The target is a bacterial DUF1858 domain-containing protein.

Target sequence: MISKDIEIEELVRTYPFSVKYLMEHGIRCIACGEPIWGTLEEAAKEKGFNAIAIDQFVSEMNQISQEEQKRKANESTHIQTDTLKL

Starting minibinder sequence: GNPNSYYLSDEMLDKMKAQMEKMKREGISEKTLERIEYIYILILSYLEMQPYSEVTVDNLDTLTDKFDPKLRKILKRNLKKFIKEMKKKKNQ

Modelled complex:
């Protein structure tokens, strides 16, 4: 699961959706042509987000990850099963 | 409805994985491959986002600045292919 002390490198590798999510929320993983390093919390604090905002980002990204895992599991099962209903 | 997708396309992921598998066969360490994967996912995600002007061939030195010189050369070559291919598709 994602925590605020996760390294950005691991976050992006394990949860690739996090790049676009963070960019939309004002946290660029590429800044001035350079990749950022360090933790999610460090990157968010550098952009001025407080602990409440950071906790919300973590919660939302974990929700996105859980929903994608459910969708992929359902897609494999439901595609094979649901063809009988079409 | 068009979903608001945060995910990389399967085409980009497949191309990334193929390049990384080649680097693994050429002896690049697993730890280094993890860092390369990070850079690939960053760049590919930005290339799929609207403001792709922030990721260009001219930025490759800066984008790979934290890697040792031998690896930077390999990465810049591989990343240049992605950037040029994606810029052509987005400019239609």
């Amino acid at each position: 699961m994602i925590s605020k002390d996760i390294e950005i490198e691991e976050l992006v590798r394990t949860y690739p959706f996090s790049v676009k999510y963070l960019m939309e929320h004002g946290i660029r993983c590429i800044a001035c042509g350079e990749p950022i390093w360090g933790t999610l919390e460090e990157a968010a604090k550098e952009k001025g987000f407080n602990a409440i905002a950071i906790d919300q980002f973590v919660s939302e990204m974990n929700q996105i990850s859980q929903e994608e895992q459910k969708r992929k599991a359902n897609e494999s099962t439901h595609i094979q099963t649901d063809t009988l209903k079409l | 409805g068009n979903p608001n997708s945060y995910y990389l396309s399967d085409e980009m992921l497949d191309k990334m994985k193929a390049q990384m598998e080649k680097m693994k066969r050429e002896g690049i360490s697993e730890k280094t491959l993890e860092r390369i994967e990070y850079i690939y996912i960053l760049i590919l995600s930005y290339l799929e986002m609207q403001p792709y002007s922030e990721v260009t061939v001219d930025n490759l030195d800066t984008l790979t600045d934290k890697f040792d010189p031998k690896l930077r050369k390999i990465l810049k070559r591989n990343l240049k292919k992605f950037i040029k291919e994606m810029k052509k598709k987005k400019n239609q």

All structures and binding effects described here are computed rather than measured, and they may be mistaken.

Here I41F sharply lowers predicted binding. In the starting design, Ile41 sits on the binder's second helix and rests against the target's Val12 and Pro16. The mutant yields no reliable model of the complex, so its contacts cannot be read, but a rigid aromatic ring is plausibly too bulky for this spot. The starting sequence remains the working design.

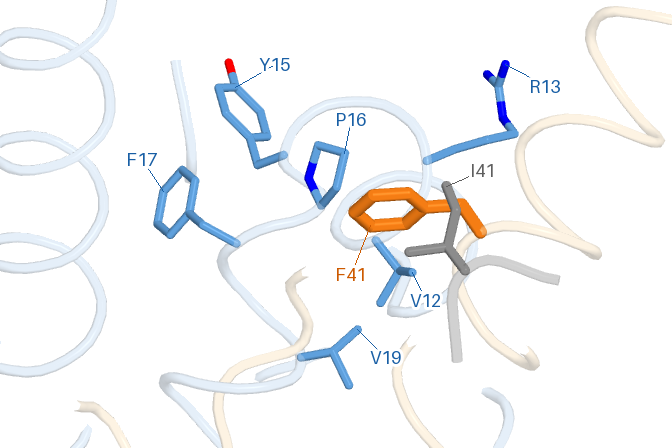
I41F beside the target's Val12, Arg13 and Pro16, with the old side chain in gray, the new one in orange and target residues in blue. Throughout, dashed lines are the polar contacts of just the one model drawn; the text goes by what most predictions agree on, which may be fewer bonds.

When I41A/Y46R is introduced into the working design, modelled binding is greatly weakened. Alanine shortens the side chain facing the target's Val12 and Pro16. Arginine replaces binder Tyr46, which lies against the target's Val19, Met23 and Ile30 and hydrogen-bonds to the backbone of Cys29 and Ile30. Either lost nonpolar contact or a charge on a greasy patch could be responsible; there is no dependable structure, and the pair is dropped.

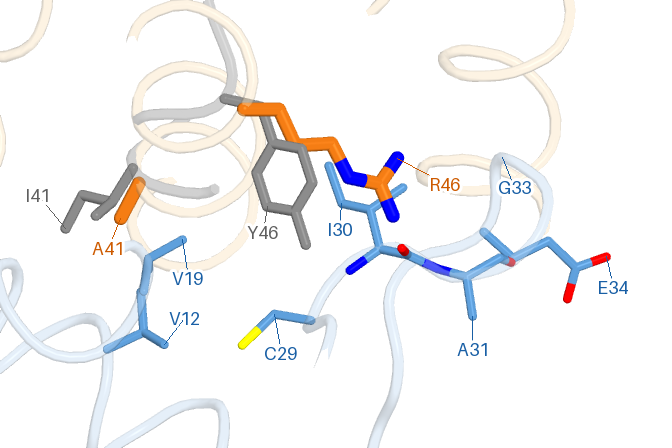
I41A/Y46R, shown with target residues including Val12, Val19, Cys29 and Ile30.

With Y38F/T62K, the binder is predicted to bind about as tightly as before. Phe38, on the second helix, keeps the tyrosine's contacts with the target's Ile8, Glu9, Val12 and Trp37, gives up a hydrogen bond to the Ile36 backbone and adds Pro35. On the third helix, Lys62 rests on the target's Gly33, which threonine only grazed. Both changes may be minor, or they may offset each other. Neither is kept.

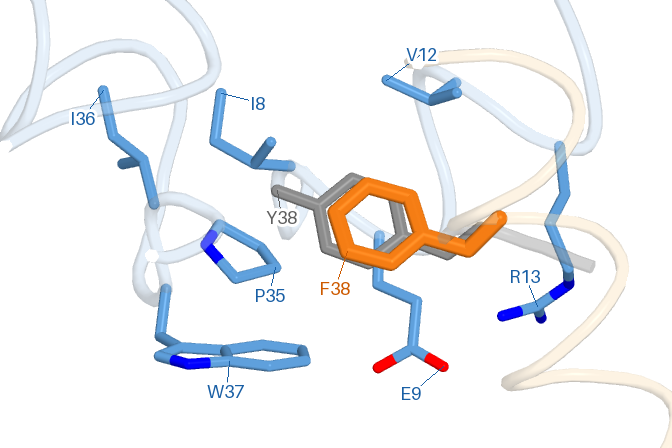
Y38F among the target's Ile8, Glu9, Val12, Pro35, Ile36 and Trp37.

The Y7W mutant roughly matches the working design in computed binding. Tyr7, in the binder's N-terminal loop, touches the target's Phe17 and Glu68. Tryptophan keeps both and reaches Ile64, but the backbone hydrogen bond to target Lys20 disappears, as does binder Ser45's contact with that lysine. The larger ring seems to fit without a net benefit, and tyrosine stays.

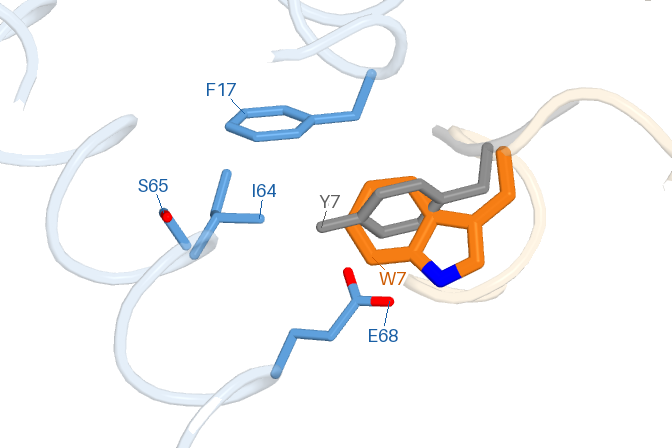
Y7W next to the target's Phe17, Ile64 and Glu68.

Adding M49G/L63F to the binder should make binding much weaker. Met49, on the second helix, covers the target's Lys20 and Met23, while Leu63, on the third, meets Ile30 and Gly33. No trustworthy complex emerges. Glycine removes a side chain and tends to destabilize helices, and phenylalanine may crowd the target's loop, but their effects cannot be separated. Both are discarded.

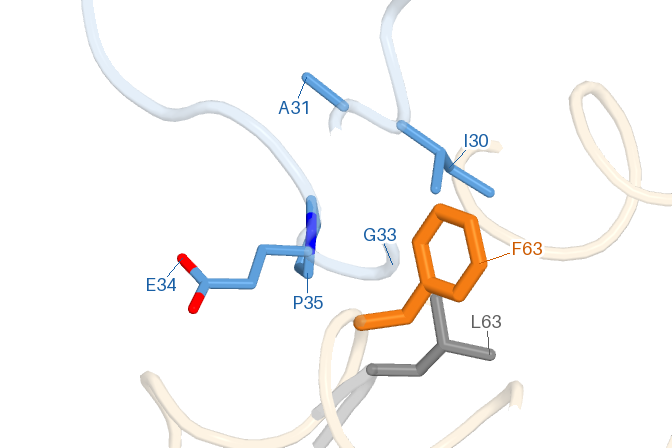
L63F by the target loop containing Ile30, Gly33 and Pro35.

Here E54Y keeps predicted binding steady. Glu54, in a binder loop, forms a salt bridge with the target's Arg28. Tyrosine hydrogen-bonds to the same arginine and also touches Met23, while binder Tyr7 and Ser45 lose contacts with target Lys20. A charge pair and a polar aromatic contact look about equally useful here, and the working design is unchanged.

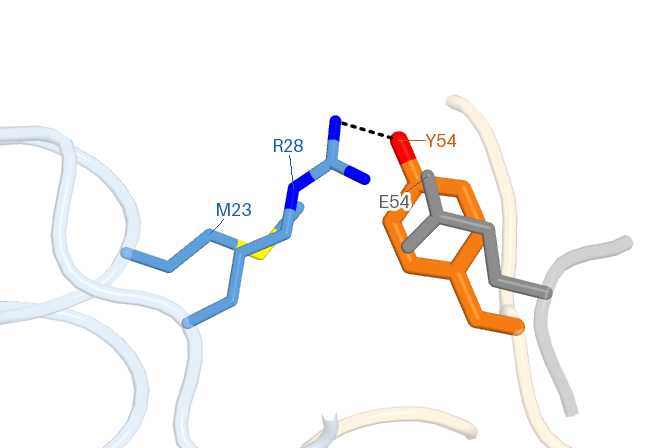
E54Y with the target's Met23 and Arg28.

When N4K is introduced, modelled binding is left essentially unchanged. Asn4, in the N-terminal loop, has no lasting contact with the target, and lysine merely brushes the target's Arg71, an unpromising partner for another positive charge. Binder Tyr6 also loses its hydrogen bond to target Glu24. The mutation is not adopted.

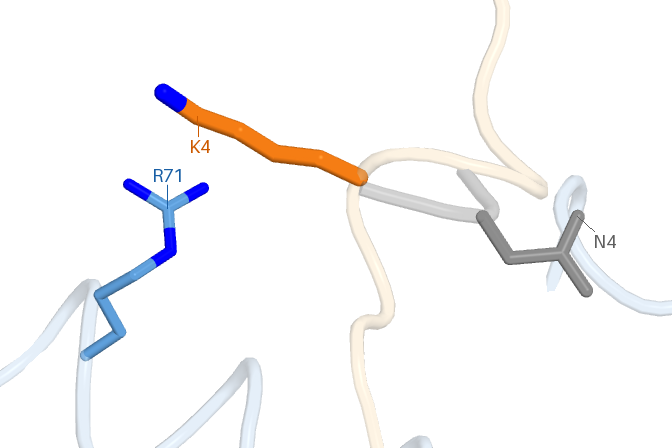
N4K near the target's Arg71.

With R35N/I39W, the binder is expected to bind far less tightly. On the second helix, Arg35 forms a salt bridge with the target's Glu9 and leans on Trp37, and Ile39 touches Pro35 and Trp37. Asparagine cannot supply the charge, and tryptophan may be too large for the space. The mutant cannot be placed on the target with any certainty, so both explanations are conjecture. It is set aside.

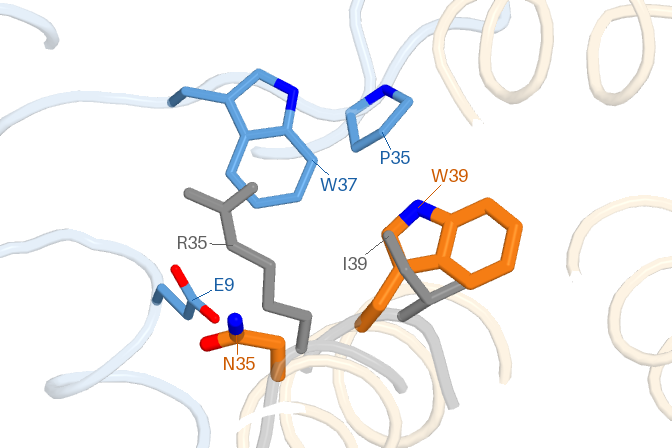
R35N/I39W facing the target's Glu9, Pro35 and Trp37.

The I41L mutant is level with the working design in predicted binding. Leucine stays on the target's Val12 and exchanges Pro16 for Arg13, while binder Tyr7 loses its backbone hydrogen bond to target Lys20. Set beside the phenylalanine result, this suggests that the site accepts a medium aliphatic side chain more readily than a ring. Ile41 is retained.

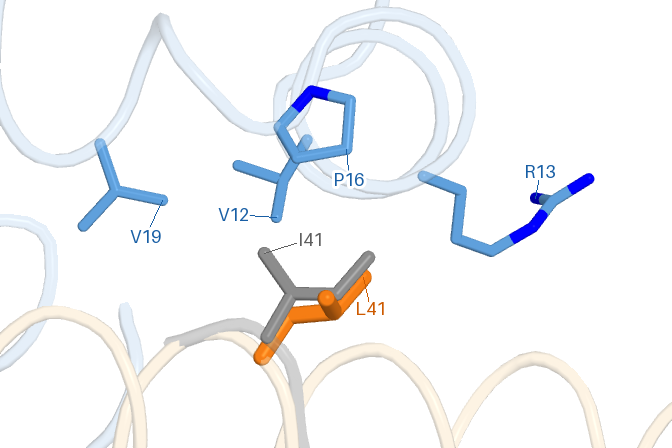
I41L against the target's Val12, Arg13 and Pro16.

Adding Y6F/E48D should make little difference to binding. In the N-terminal loop, Phe6 still touches the target's Phe17, Lys20, Tyr21, Glu24 and Ile64, though it cannot hydrogen-bond to Glu24. On the second helix, Asp48 preserves the glutamate's salt bridge to target Lys20. The ring and the negative charge both survive, which probably explains the tolerance. The pair is not carried forward.

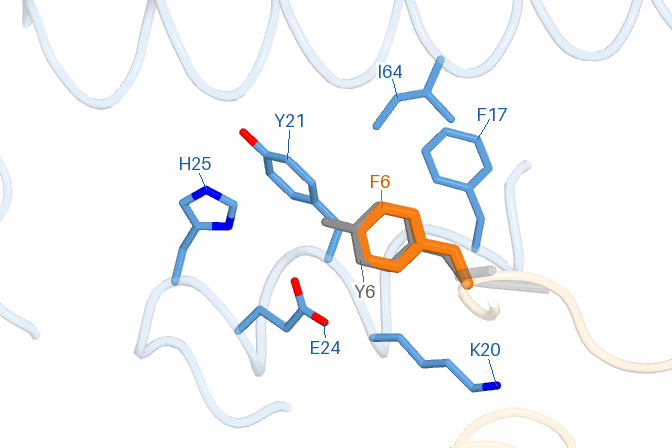
Y6F surrounded by the target's Phe17, Lys20, Tyr21, Glu24 and Ile64.

Here P3Y/P51M raises predicted binding. Both prolines lie in binder loops and make no persistent contact with the target. Tyr3 now reaches the target's Ile64 and Met51 reaches Met23, adding nonpolar contact at two separate sites. This apparently outweighs several losses, including the salt bridge from binder Arg35 to target Glu9, although neither mutation can be credited alone. The mutant becomes the working design.

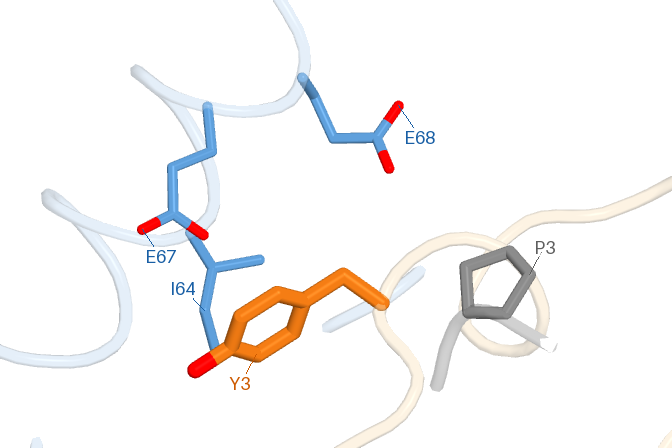
P3Y alongside the target's Ile64, Glu67 and Glu68.

When E34S is introduced into this new working design, computed binding stays about the same. The binder's Glu34, on the second helix, touches the target's Arg13 but also sits near the like-charged Glu9. Serine keeps the Arg13 contact and removes the repulsion, perhaps at the price of an attraction to the arginine. Glutamate stays.

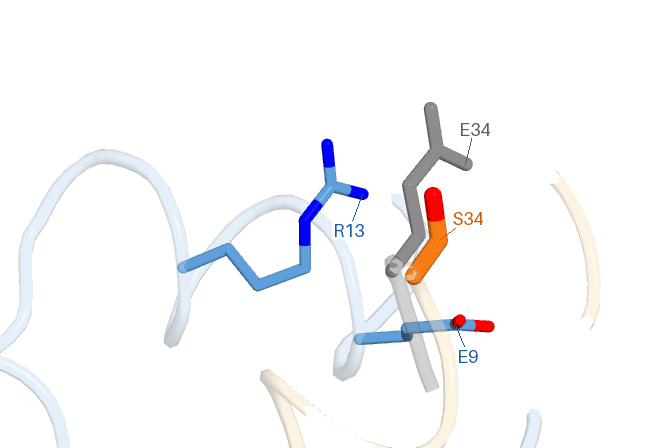
E34S near the target's Glu9 and Arg13.

With Y3S/L42N, the modelled binder holds the target far less tightly, and no credible complex is obtained. Serine removes the ring just placed on the target's Ile64. Asparagine replaces Leu42, which projects from the second helix onto the target's Val12, Cys29, Ile30 and Pro35. Burying a polar amide in that nonpolar patch is likely to be costly, but the loss at position 3 may contribute too. Neither is kept.

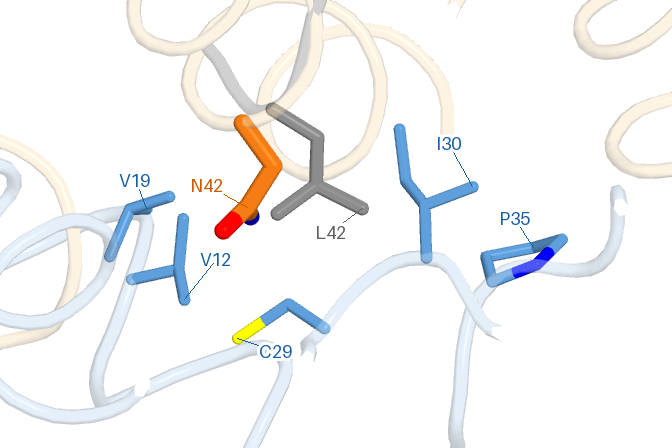
L42N amid the target's Val12, Val19, Cys29, Ile30 and Pro35.

The single mutant Y38F outperforms the working design in predicted binding. Phenylalanine keeps the target's Ile8, Glu9 and Val12, trades Trp37 for Pro35 and loses the hydrogen bond to the Ile36 backbone. Elsewhere, binder Tyr3 gains a hydrogen bond to target Gln63. The largely nonpolar site may suit a ring without a hydroxyl. The earlier neutral result included T62K and lacked P3Y/P51M, so context may matter. Phe38 joins the working design.

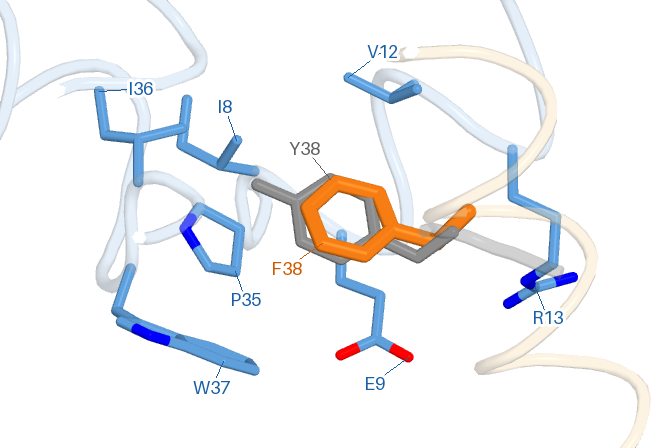
Y38F with the target's Ile8, Glu9, Val12, Pro35, Ile36 and Trp37.

Adding E34K should make binding weaker. Lysine still touches the target's Arg13 but now sets one positive charge beside another, and binder Tyr3 loses its contacts with target Gln63 and Glu67. Since serine was tolerated at this position, repulsion is a likelier cause than the missing glutamate. The mutation is dropped.

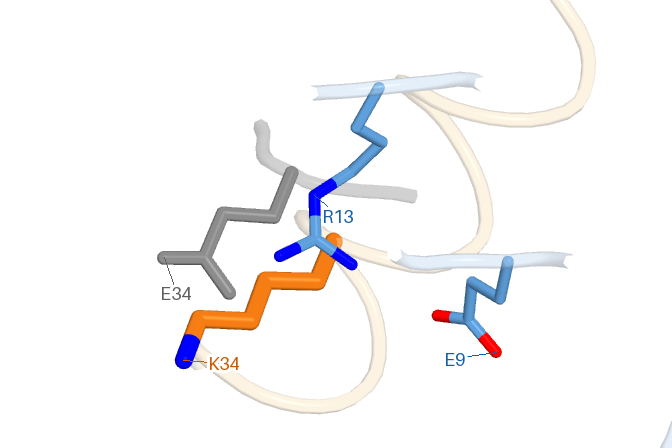
E34K close to the target's Glu9 and Arg13.

Here T62I lowers predicted binding by a wide margin. In the working design, Thr62 on the third helix touches the target's Gly33 and Glu34. Isoleucine keeps only Gly33, and binder Tyr3 again loses target Gln63 and Glu67. A purely nonpolar side chain may be a poor neighbor for this acidic stretch of loop, but the contacts do not fully explain so large a drop. Thr62 stays.

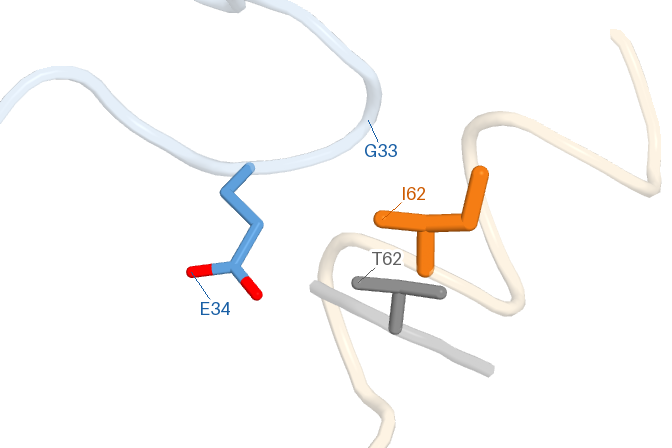
T62I beside the target's Gly33 and Glu34.

When L42A is introduced, modelled binding is improved. Leucine touches the target's Val12, Val19, Cys29, Ile30 and Pro35, whereas alanine touches only Ile30. However, binder Phe38 shifts from target Ile8 to Cys29, the backbone of binder Ser5 hydrogen-bonds to target Lys20, and binder Tyr6 hydrogen-bonds to target Glu24. A smaller side chain may let the helix settle more comfortably while keeping the site nonpolar, as asparagine would not. Ala42 enters the working design.

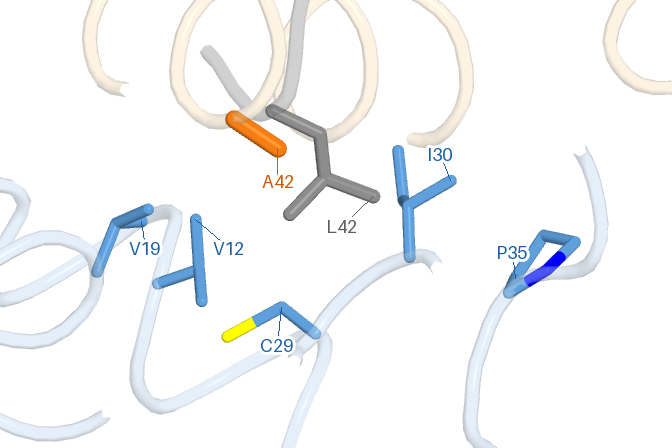
L42A facing the target's Val12, Val19, Cys29, Ile30 and Pro35.

With E30K/T62K, the binder is expected to bind just about as tightly. Position 30, on the second helix, makes no sustained target contact with either side chain. Lys62 keeps the threonine's contacts and adds a salt bridge to the target's Glu34 and a hydrogen bond to the Cys32 backbone. These bring no net gain, possibly because exposed polar pairs compete with water, and the mutations are not adopted.

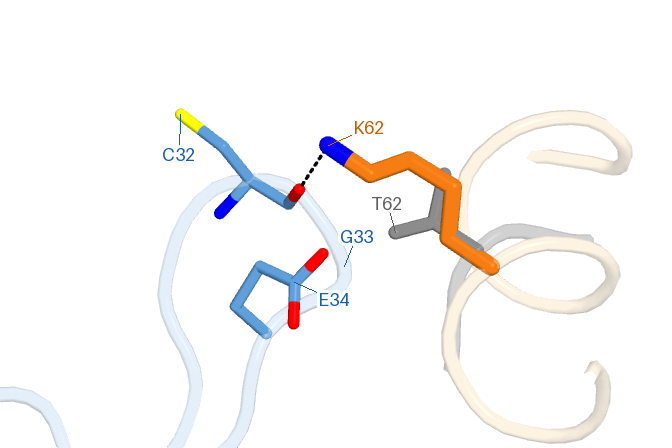
T62K with the target's Cys32, Gly33 and Glu34.

The best design overall carries P3Y/Y38F/L42A/P51M. It is predicted to bind far better than the starting design, and its interface is modelled with confidence.

Final sequence: GNYNSYYLSDEMLDKMKAQMEKMKREGISEKTLERIEFIYIAILSYLEMQMYSEVTVDNLDTLTDKFDPKLRKILKRNLKKFIKEMKKKKNQ

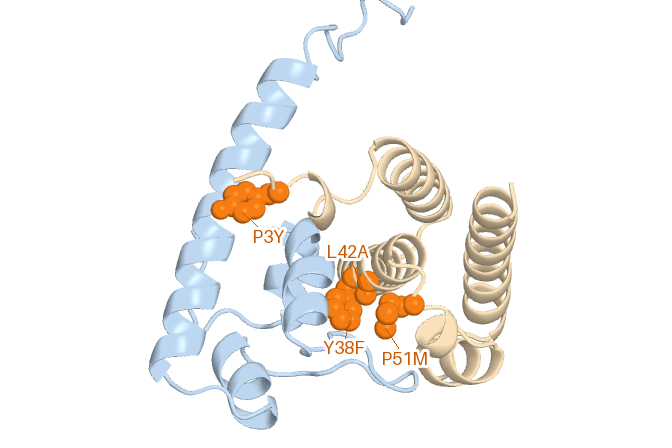
The whole final complex, with the target in pale blue, the binder in pale orange and the side chains that differ from the start as orange spheres.

The predictions favor a binder that lays a helix across the target's nonpolar surface of Val12, Pro16, Val19, Met23, Cys29, Ile30 and Pro35, with side chains of well-matched size. That means phenylalanine at binder position 38, isoleucine or leucine at 41 and, with Phe38 present, alanine at 42. Tyr46, Met49 and Leu63 complete this surface and are best preserved, though each was changed only as part of a pair. Aromatic residues at binder positions 3, 6 and 7 cover the region around the target's Phe17, Tyr21 and Ile64, and Met51, favored together with Tyr3, extends the contact with target Met23.

Around the edge, the models keep an acid at binder position 48 for the target's Lys20, Arg35 for its Glu9, and glutamate or tyrosine at 54 for its Arg28. They accept glutamate or serine at binder position 34, and threonine or lysine at 62. They disfavor phenylalanine at 41, a positive charge at 34 beside the target's Arg13, and isoleucine at 62. On the weaker evidence of paired mutations, they also argue against polar or charged replacements at 42 and 46, glycine at 49 and extra bulk at 39 or 63.